The target was the ribonuclease P protein component from Myxococcia, with this sequence: MSAGFDKSRRILRRDEFLTTQKSGRRLHAPHLVVIVRERGDGDPPRLGLVTSKKTGNAVRRNRIRRVLREVFRLHPELFPLGCEVVIIARESCPALAFTEACAEIRAAFARRRGGDRTPRASAPSNPPGPGGAAT

The starting design was a 78-residue minibinder: PSEEDKADAAQHILELLFELDVEEDLTEEEKEEIAKEMKELIIEYGLIEFAAKEVKEDSESPAGKILKEVYEEVKALQ

Modelled complex:
């Protein structure tokens, strides 16, 4: 549980936003850019959000913020431990539904792991997932 | 009660500062609108100490100068 000002779950310093943007790995989705910076610890992830005035009016931007915070709250398993995560809504971002945001973020992180070109011989060091990994 | 709302408002101020830092095409009117949004957030959510910390960290960048002006305006209302 958070205590007081919930700093453990939010990026609340400008220099942390800038550092994540400068040194983080960019994962691209159709309407979002997900930027990930590893801290090198096992602590919970922290989230930062960025929406430009060019994305839309304040009502649109606040809706996008709420949806993205809800994804972070309800699906913490999508976000790697020990990371700072900044999600930028692209200027073309529509009033994104919760399920669409989940899917984009999930796919972005899945592509990050798939970018590991470790060969998979018969004796894997990274065994396949049980059940759901048909592809 | 409103601690989550304060945290969301503080993050919103950081987002506006980030926009001021990175957007090259902002008109003076758009910068004034962003400043007004930050001022409203500081007043509504009682974030004057948060703003003071951010000004101390950086009052010299274009975004920092704007936040300093906003901070001083809010302080004058107090």
């Amino acid at each position: 549980m958070s205590a007081g000002f919930d700093k453990s779950r939010r990026i609340l310093r400008r220099d942390e936003f800038l550092t994540t943007q400068k040194s983080g790995r960019r994962l691209h989705a159709p309407h979002l850019v997900v930027i990930v910076r590893e801290r090198g610890d096992g602590d919970p992830p922290r989230l930062g959000l960025v929406t430009s005035k060019k994305t839309g009016n304040a009502v649109r931007r606040n809706r996008i913020r709420r949806v993205l915070r809800e994804v972070f709250r309800l699906h913490p398993e999508l976000f790697p431990l020990g990371c700072e995560v900044v999600i930028i809504a692209r200027e073309s971002c529509p009033a994104l539904a919760f399920t669409e945001a989940c899917a984009e973020i999930r796919a972005a992180f899945a592509r990050r792991r798939g970018g590991d070109r470790t060969p998979r011989a018969s004796a894997p060091s990274n065994p396949p997932g049980p059940g759901g990994a048909a592809t | 009660p409103s601690e989550e709302d304060k945290a969301d408002a503080a993050q919103h101020i950081l987002e506006l500062l980030f926009e001021l830092d990175v957007e090259e095409d902002l008109t003076e009117e758009e910068k004034e609108e962003i400043a007004k949004e930050m001022k409203e957030l500081i007043i509504e959510y009682g974030l004057i100490e948060f703003a003071a910390k951010e000004v101390k960290e950086d009052s010299e960048s274009p975004a920092g100068k704007i936040l300093k002006e906003v901070y001083e305006e809010v302080k004058a209302l107090q």

All structures and binding effects described here were computed, not measured.

We began with two mutations in the binder's first helix, leucine 14 to phenylalanine and glutamate 19 to leucine. Predicted binding was unchanged. Leu14 had rested against the target's Leu12, Arg13 and Arg14, whereas the larger ring kept only Leu12. Glu19 had met the target's Ser52 and hydrogen-bonded to the backbone of Lys53, and leucine merely grazed that stretch. These losses apparently cost little, but the starting sequence remained the working design.

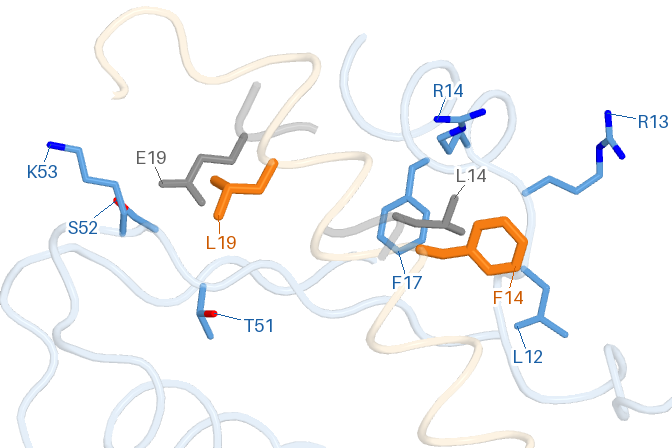
Leucine 14 to phenylalanine and glutamate 19 to leucine, with old side chains gray, new ones orange, and target residues including Leu12, Arg14 and Lys53 blue. Only one of the repeated predictions is pictured each time, with dashes for its possible hydrogen bonds; the text goes by what most predictions agree on, which may be fewer bonds.

Changing glutamate 3 to asparagine and glutamate 19 to asparagine also had a neutral predicted effect. Position 3 hardly reached the target with either side chain. Asn19 made a hydrogen bond to the target backbone at Thr51 instead of Lys53, perhaps an even exchange. Neither mutation was kept.

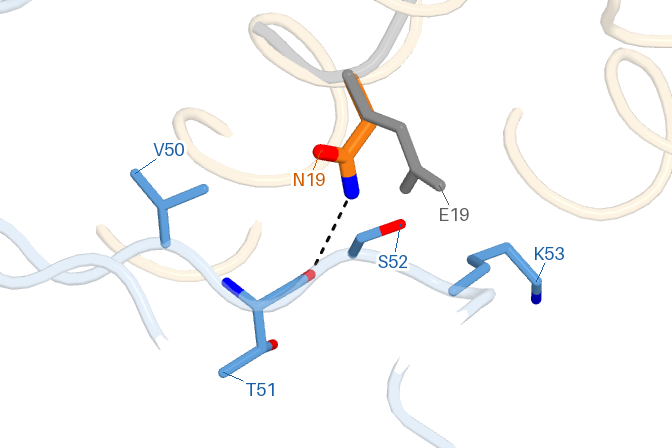
Glutamate 19 to asparagine, beside target residues Val50 through Lys53.

The next mutant, glutamate 15 to glutamine with phenylalanine 50 to tryptophan, left predicted binding where it was and was set aside. In the first helix, Glu15 had formed a salt bridge with the target's Arg65. Glutamine kept a hydrogen bond to that arginine, added one to the backbone of Thr51, and lay against the target's Leu49 and Val50. Trp50, in the third helix, reached the target's Phe5 and the backbone of Leu12. The new contacts may have offset the missing charge.

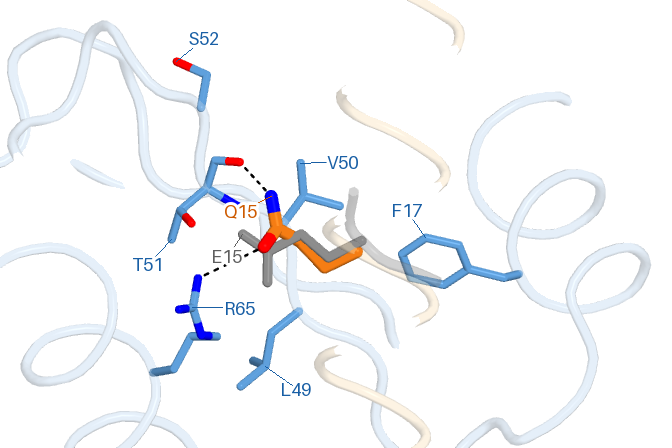
Glutamate 15 to glutamine, among the target's Leu49, Val50, Thr51 and Arg65.

Alanine 10 to glycine, together with glutamate 37 to glycine, was predicted to diminish binding. Ala10 had touched the target's Phe5, and Glu37, in the second helix, had paired with the target's Lys53 and Arg61. The mutant could not be placed reliably. Glycine removes side-chain contacts and tends to loosen helices, so either mutation could have been responsible.

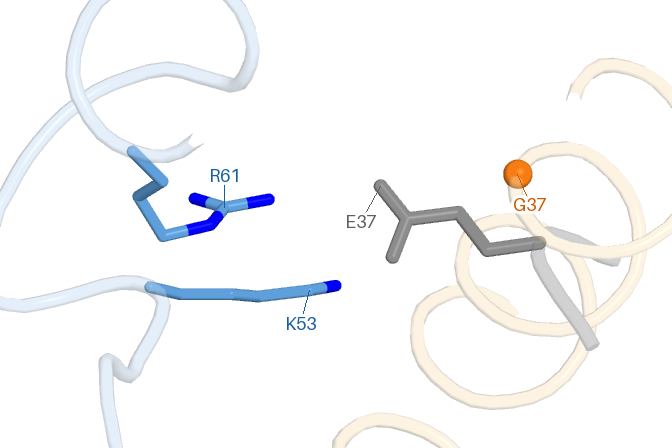
Glutamate 37 to glycine, with the target's Lys53 and Arg61.

With leucine 14 to glutamine and alanine 63 to tryptophan, the design was less likely to bind, by the model, and its position on the target was uncertain. Glutamine put a polar amide where leucine had covered the target's Leu12 and its neighbors. In the fourth helix, tryptophan added considerable bulk where alanine had only brushed the target's Arg14. Poorer nonpolar packing and crowding were both plausible causes.

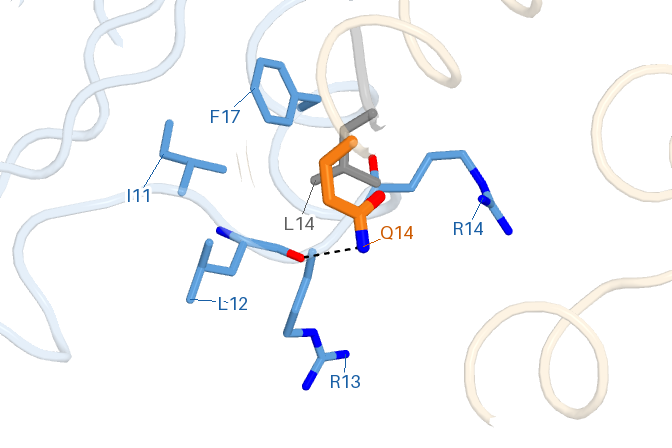
Leucine 14 to glutamine, near the target's Leu12, Arg13, Arg14 and Phe17.

Then came leucine 14 to valine and glutamate 19 to methionine, and predicted binding was improved. Val14 retained the target's Leu12, Arg13 and Arg14 and added Phe17, suggesting that a compact, branched side chain suited this patch. Met19 gave up the backbone hydrogen bond and lay against the target's Ser52 and Arg61, whose long side chain offers some nonpolar surface. The binder's loop residues Glu23 and Leu26 also came into contact with the target's Ser52 and Lys53, respectively. The mutations shared the credit, and both entered the working design.

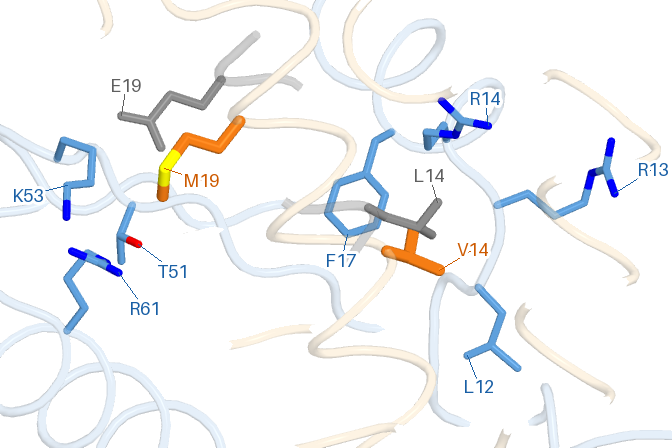
Leucine 14 to valine and glutamate 19 to methionine, with target residues including Leu12, Phe17 and Arg61.

On that background, aspartate 8 to tyrosine, glutamate 15 to lysine and isoleucine 34 to valine had a strongly negative predicted effect. No dependable complex emerged. Asp8 had formed salt bridges with the target's Arg10 and Arg69, and Glu15 with Arg65, while the binder's Ile34 had no consistent partner. Removing these acids and presenting a lysine to the arginines seemed the likeliest trouble.

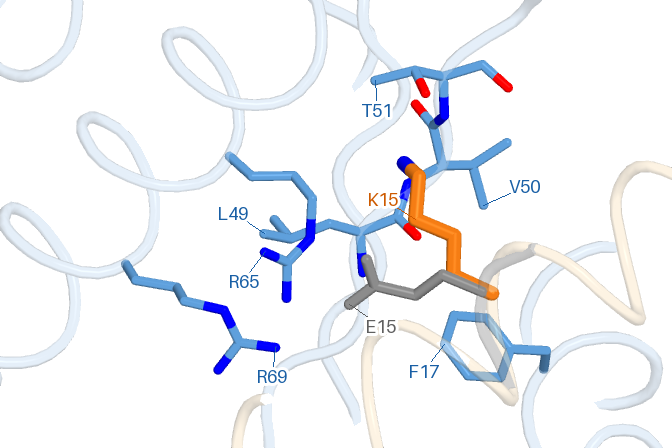
Glutamate 15 to lysine, with the mutant laid onto the earlier design's pose near the target's Phe17, Leu49, Arg65 and Arg69.

Alanine 7 to glutamine, leucine 26 to isoleucine and glutamate 37 to glycine greatly reduced predicted binding. Ala7 had sat against the target's Phe5 and Arg10, Leu26 against its Lys53, and Glu37 had paired with its Arg61. Glycine at 37 was again a suspect, although without a trustworthy structure the cause stayed open.

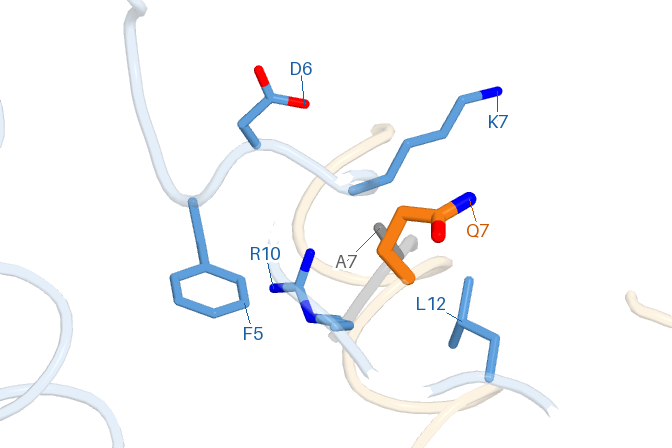
Alanine 7 to glutamine, near the target's Phe5, Lys7 and Arg10.

A mutant combining glutamate 15 to tryptophan, glutamate 37 to alanine and glutamate 54 to aspartate was far less likely to bind, by the model, which found no convincing placement for it. The acids that had paired with the target's Arg65 and Arg61 were gone, and tryptophan may have been too large for the space beside its Phe17 and Leu49. The binder's Glu54 had only skimmed the target.

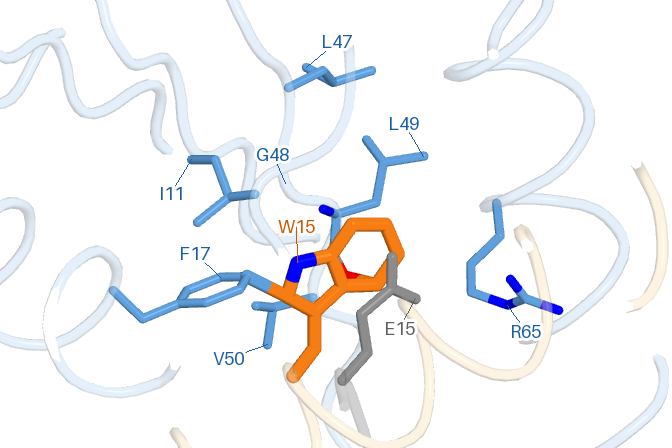
Glutamate 15 to tryptophan, among the target's Phe17, Leu49 and Arg65.

For valine 14 to isoleucine with phenylalanine 18 to alanine, the predicted effect was negative. Ile14 kept most of valine's partners but lost the target's Arg13. Phe18, a helical turn further along, had spread over the target's Phe17, Leu18, Gln21 and Val50, while alanine reached only Phe17. The binder's Glu4 and Lys6 also lost contacts, and the decline could not be assigned to either mutation alone.

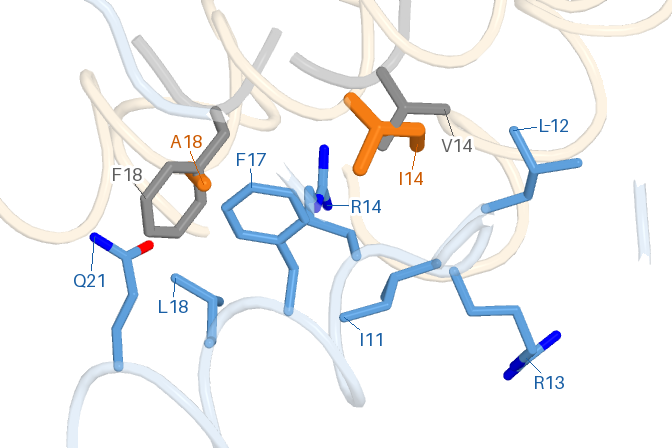
Valine 14 to isoleucine and phenylalanine 18 to alanine, facing the target's Leu12, Arg13, Phe17, Leu18 and Gln21.

Next were alanine 7 to glutamate, histidine 12 to glutamate and glutamate 23 to proline. They were predicted to diminish binding sharply, and the bound arrangement was unresolved. His12 had hydrogen-bonded to the target's Asn62 and Arg65, and Ala7 had occupied a partly nonpolar spot by its Phe5. Proline may also have distorted the binder loop that met the target's Ser52. Adding acids near arginines evidently offered no guarantee.

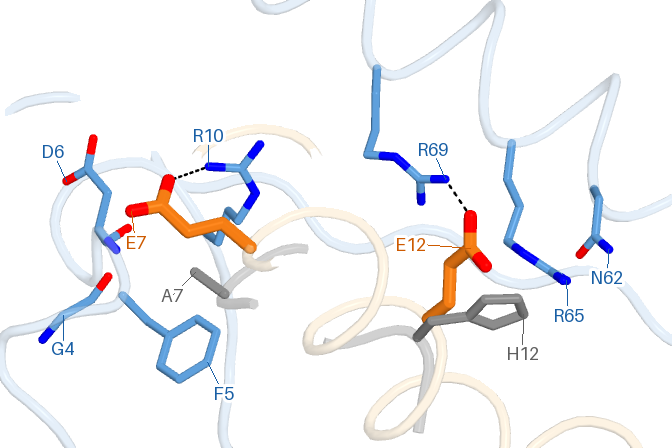
Alanine 7 to glutamate and histidine 12 to glutamate, with the target's Phe5, Arg10, Asn62 and Arg65.

Methionine 19 to asparagine, phenylalanine 50 to isoleucine and glutamate 54 to aspartate reduced predicted binding. Asn19 again found the backbone of the target's Thr51, but at the price of methionine's packing, and Ile50 lost touch with the target's Phe5. Asp54 gained a salt bridge to the target's Arg14, which seemingly did not make up for those losses.

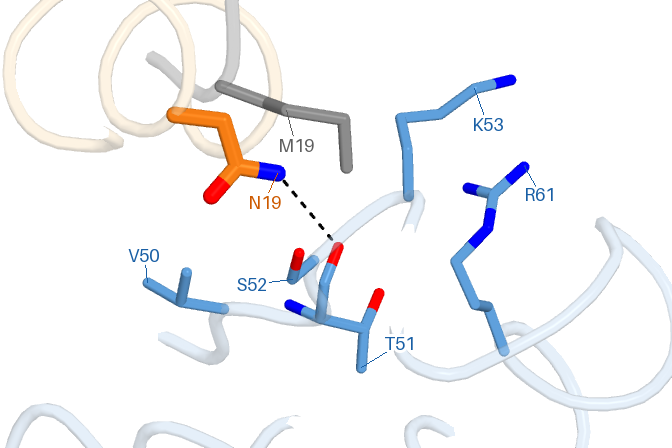
Methionine 19 to asparagine, beside the target's Thr51, Ser52 and Arg61.

After glutamate 4 to arginine and isoleucine 34 to phenylalanine, predicted binding was about the same. Glu4 had paired with the target's Arg9 and Arg10, whereas arginine sat near the like charge of its Arg73. Phe34 gained contact with the target's Lys53. Either the effects cancelled or the salt bridges at the start of the helix mattered little. The working design stayed as it was.

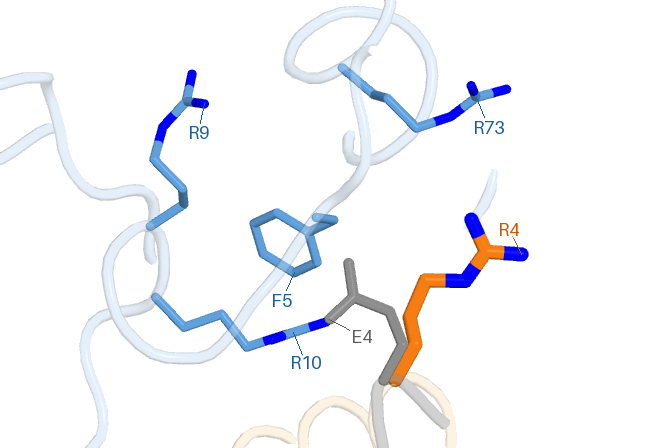
Glutamate 4 to arginine, near the target's Arg9, Arg10 and Arg73.

Glutamate 4 to tyrosine, glutamate 15 to aspartate and aspartate 21 to arginine came next, and predicted binding was severely reduced. The model could not settle the binder on the target. Asp15 kept its charge but may have been too short to reach the target's Arg65 while covering its Phe17 and Leu49. At position 21, a salt bridge with the target's Arg14 gave way to probable repulsion.

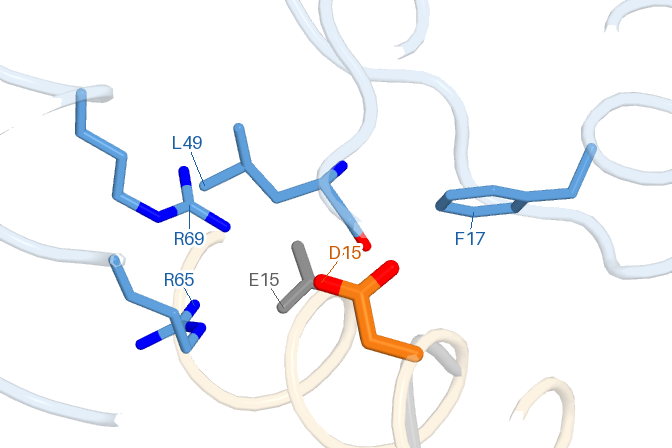
Glutamate 15 to aspartate, with the mutant laid onto the earlier design's pose beside the target's Phe17, Leu49 and Arg65.

Alanine 7 to leucine, glutamate 57 to arginine and serine 61 to aspartate were together predicted to boost binding. Leu7 lay against the target's Lys7 and Arg10, presumably using their hydrocarbon stems. In the loop before the fourth helix, Asp61 formed a salt bridge with the target's Arg14, which serine had scarcely reached. Arg57 traded a salt bridge with the target's Arg13 for packing against that like charge, so it may simply have been tolerated. All three joined the working design.

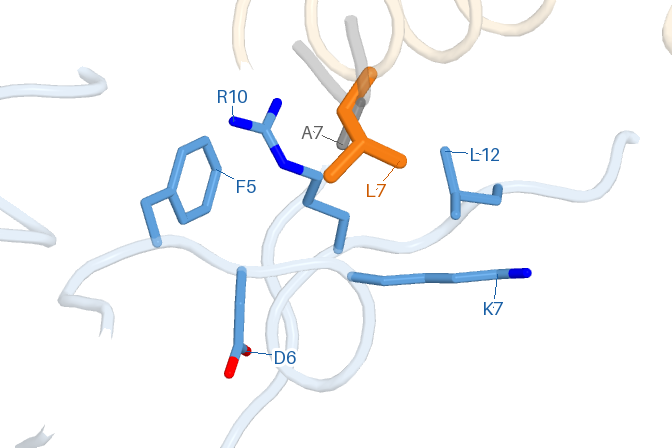
Alanine 7 to leucine, among the target's Phe5, Lys7, Arg10 and Leu12.

Glutamate 23 to lysine with glutamate 33 to isoleucine had a negative predicted effect. Glu23 had hydrogen-bonded to the target's Ser52 and the backbone of Lys53, and Glu33, in the second helix, had formed a salt bridge with that same lysine. Lys23 paired with the target's Glu91 instead, and Ile33 found no lasting partner. The new ion pair was apparently a poor substitute for the hold around Lys53.

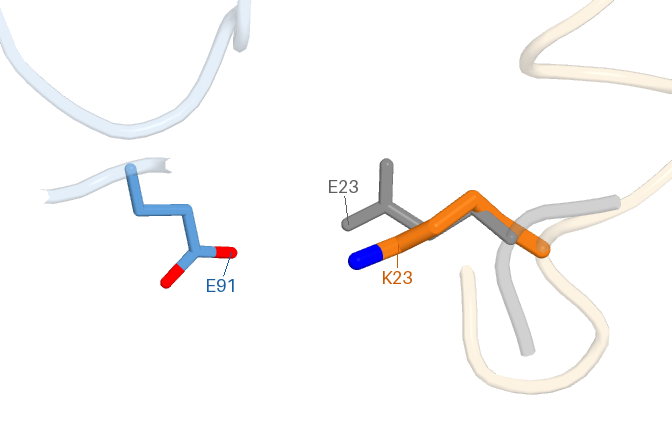
Glutamate 23 to lysine, with the old binder laid onto the new pose near the target's Glu91.

The design carrying glutamate 15 to methionine and glutamate 37 to isoleucine was less likely to bind, by the model. Met15 touched the target's Val50 but lost the salt bridge to Arg65 and a hydrogen bond to the backbone of Leu49. Ile37 could not replace the pairing with the target's Arg61. This suggested that at least one of these sites needed a polar group.

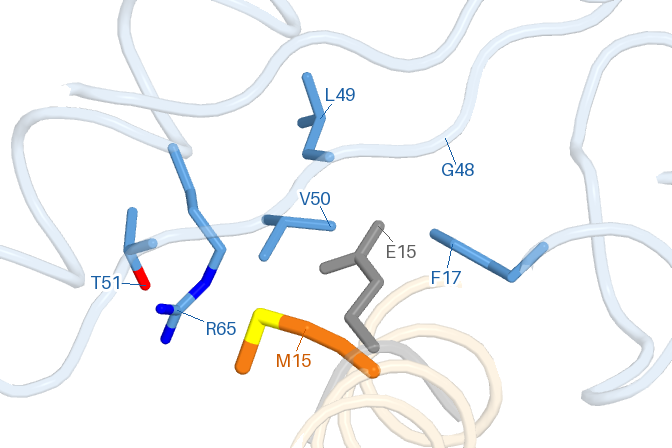
Glutamate 15 to methionine, with the target's Phe17, Leu49, Val50 and Arg65.

With aspartate 8 to leucine and glutamate 37 to proline, predicted binding was reduced. Salt bridges to the target's Arg10 and Arg61 disappeared, neither new residue engaged the target steadily, and the binder sat differently. Proline may additionally have disturbed the second helix.

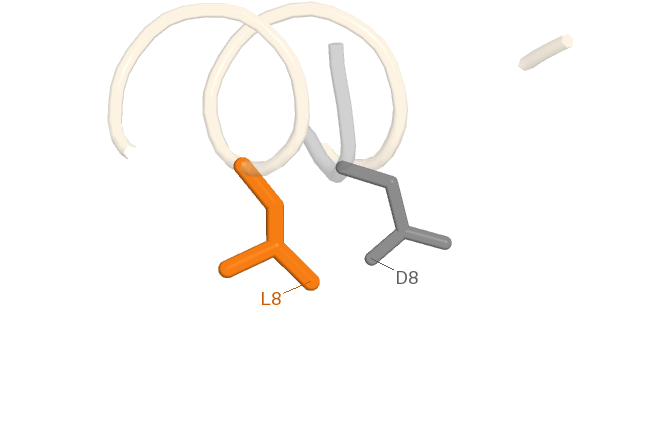
Aspartate 8 to leucine, with the old binder laid onto the new pose and no target residue close enough to draw.

Phenylalanine 18 to alanine, now paired with alanine 63 to valine, improved predicted binding, and both were kept. As before, Ala18 touched only the target's Phe17. Val63, however, settled against the target's Arg14, and the binder's Glu54 gained packing and a salt bridge with the target's Arg13. Closer contact on that side may have outweighed the lost ring. Since Ala18 had also appeared in a poorer mutant, its value probably depended on the surrounding sequence.

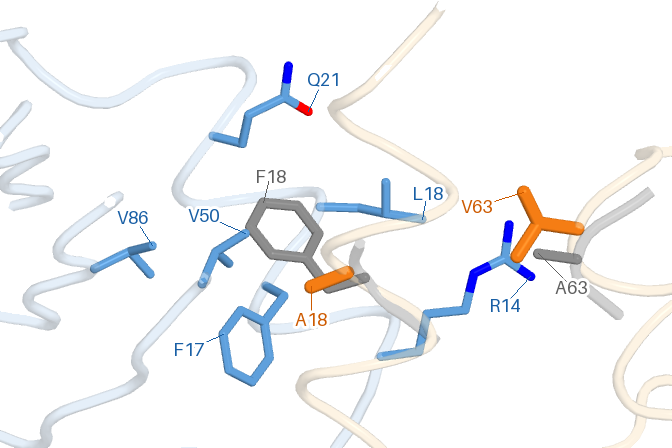
Phenylalanine 18 to alanine and alanine 63 to valine, near the target's Arg14, Phe17, Leu18 and Gln21.

That mutant was the best overall, with predicted binding greatly improved over the start. It carried Leu7, Val14, Ala18, Met19, Arg57, Asp61 and Val63, and its interface was modelled with confidence. Its sequence was: PSEEDKLDAAQHIVELLAMLDVEEDLTEEEKEEIAKEMKELIIEYGLIEFAAKEVKRDSEDPVGKILKEVYEEVKALQ

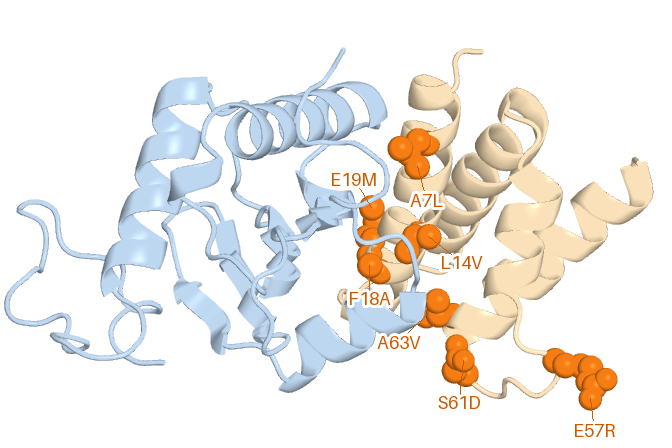
The final complex, with the target pale blue, the binder pale orange, and side chains that differ from the start as orange spheres.

What the predictions favored was a first helix that combined modest nonpolar side chains with well-placed polar ones. The binder's Leu7, Val14 and Met19 supplied packing, with Val14 against the target's Leu12 and Phe17 and the others along its lysines and arginines. The binder's Gln11, never varied, hydrogen-bonded to the target backbone. Position 15 appeared to need glutamate's length and a polar tip for the target's Arg65, with glutamine tolerated.

Around that helix, the predictions favored acids facing particular basic residues: the binder's Asp8, Glu33, Glu37 and Glu54 met the target's Arg10, Lys53, Arg61 and Arg13, respectively, while the binder's Asp21, Asp61 and Val63 surrounded the target's Arg14. Because mutations always came in groups, each preference remained an inference. The things to avoid, by the model, were removing the acids at 8 and 37, placing positive charge at 15, 21 or 23, making position 14 polar, and introducing glycine or proline at the interface.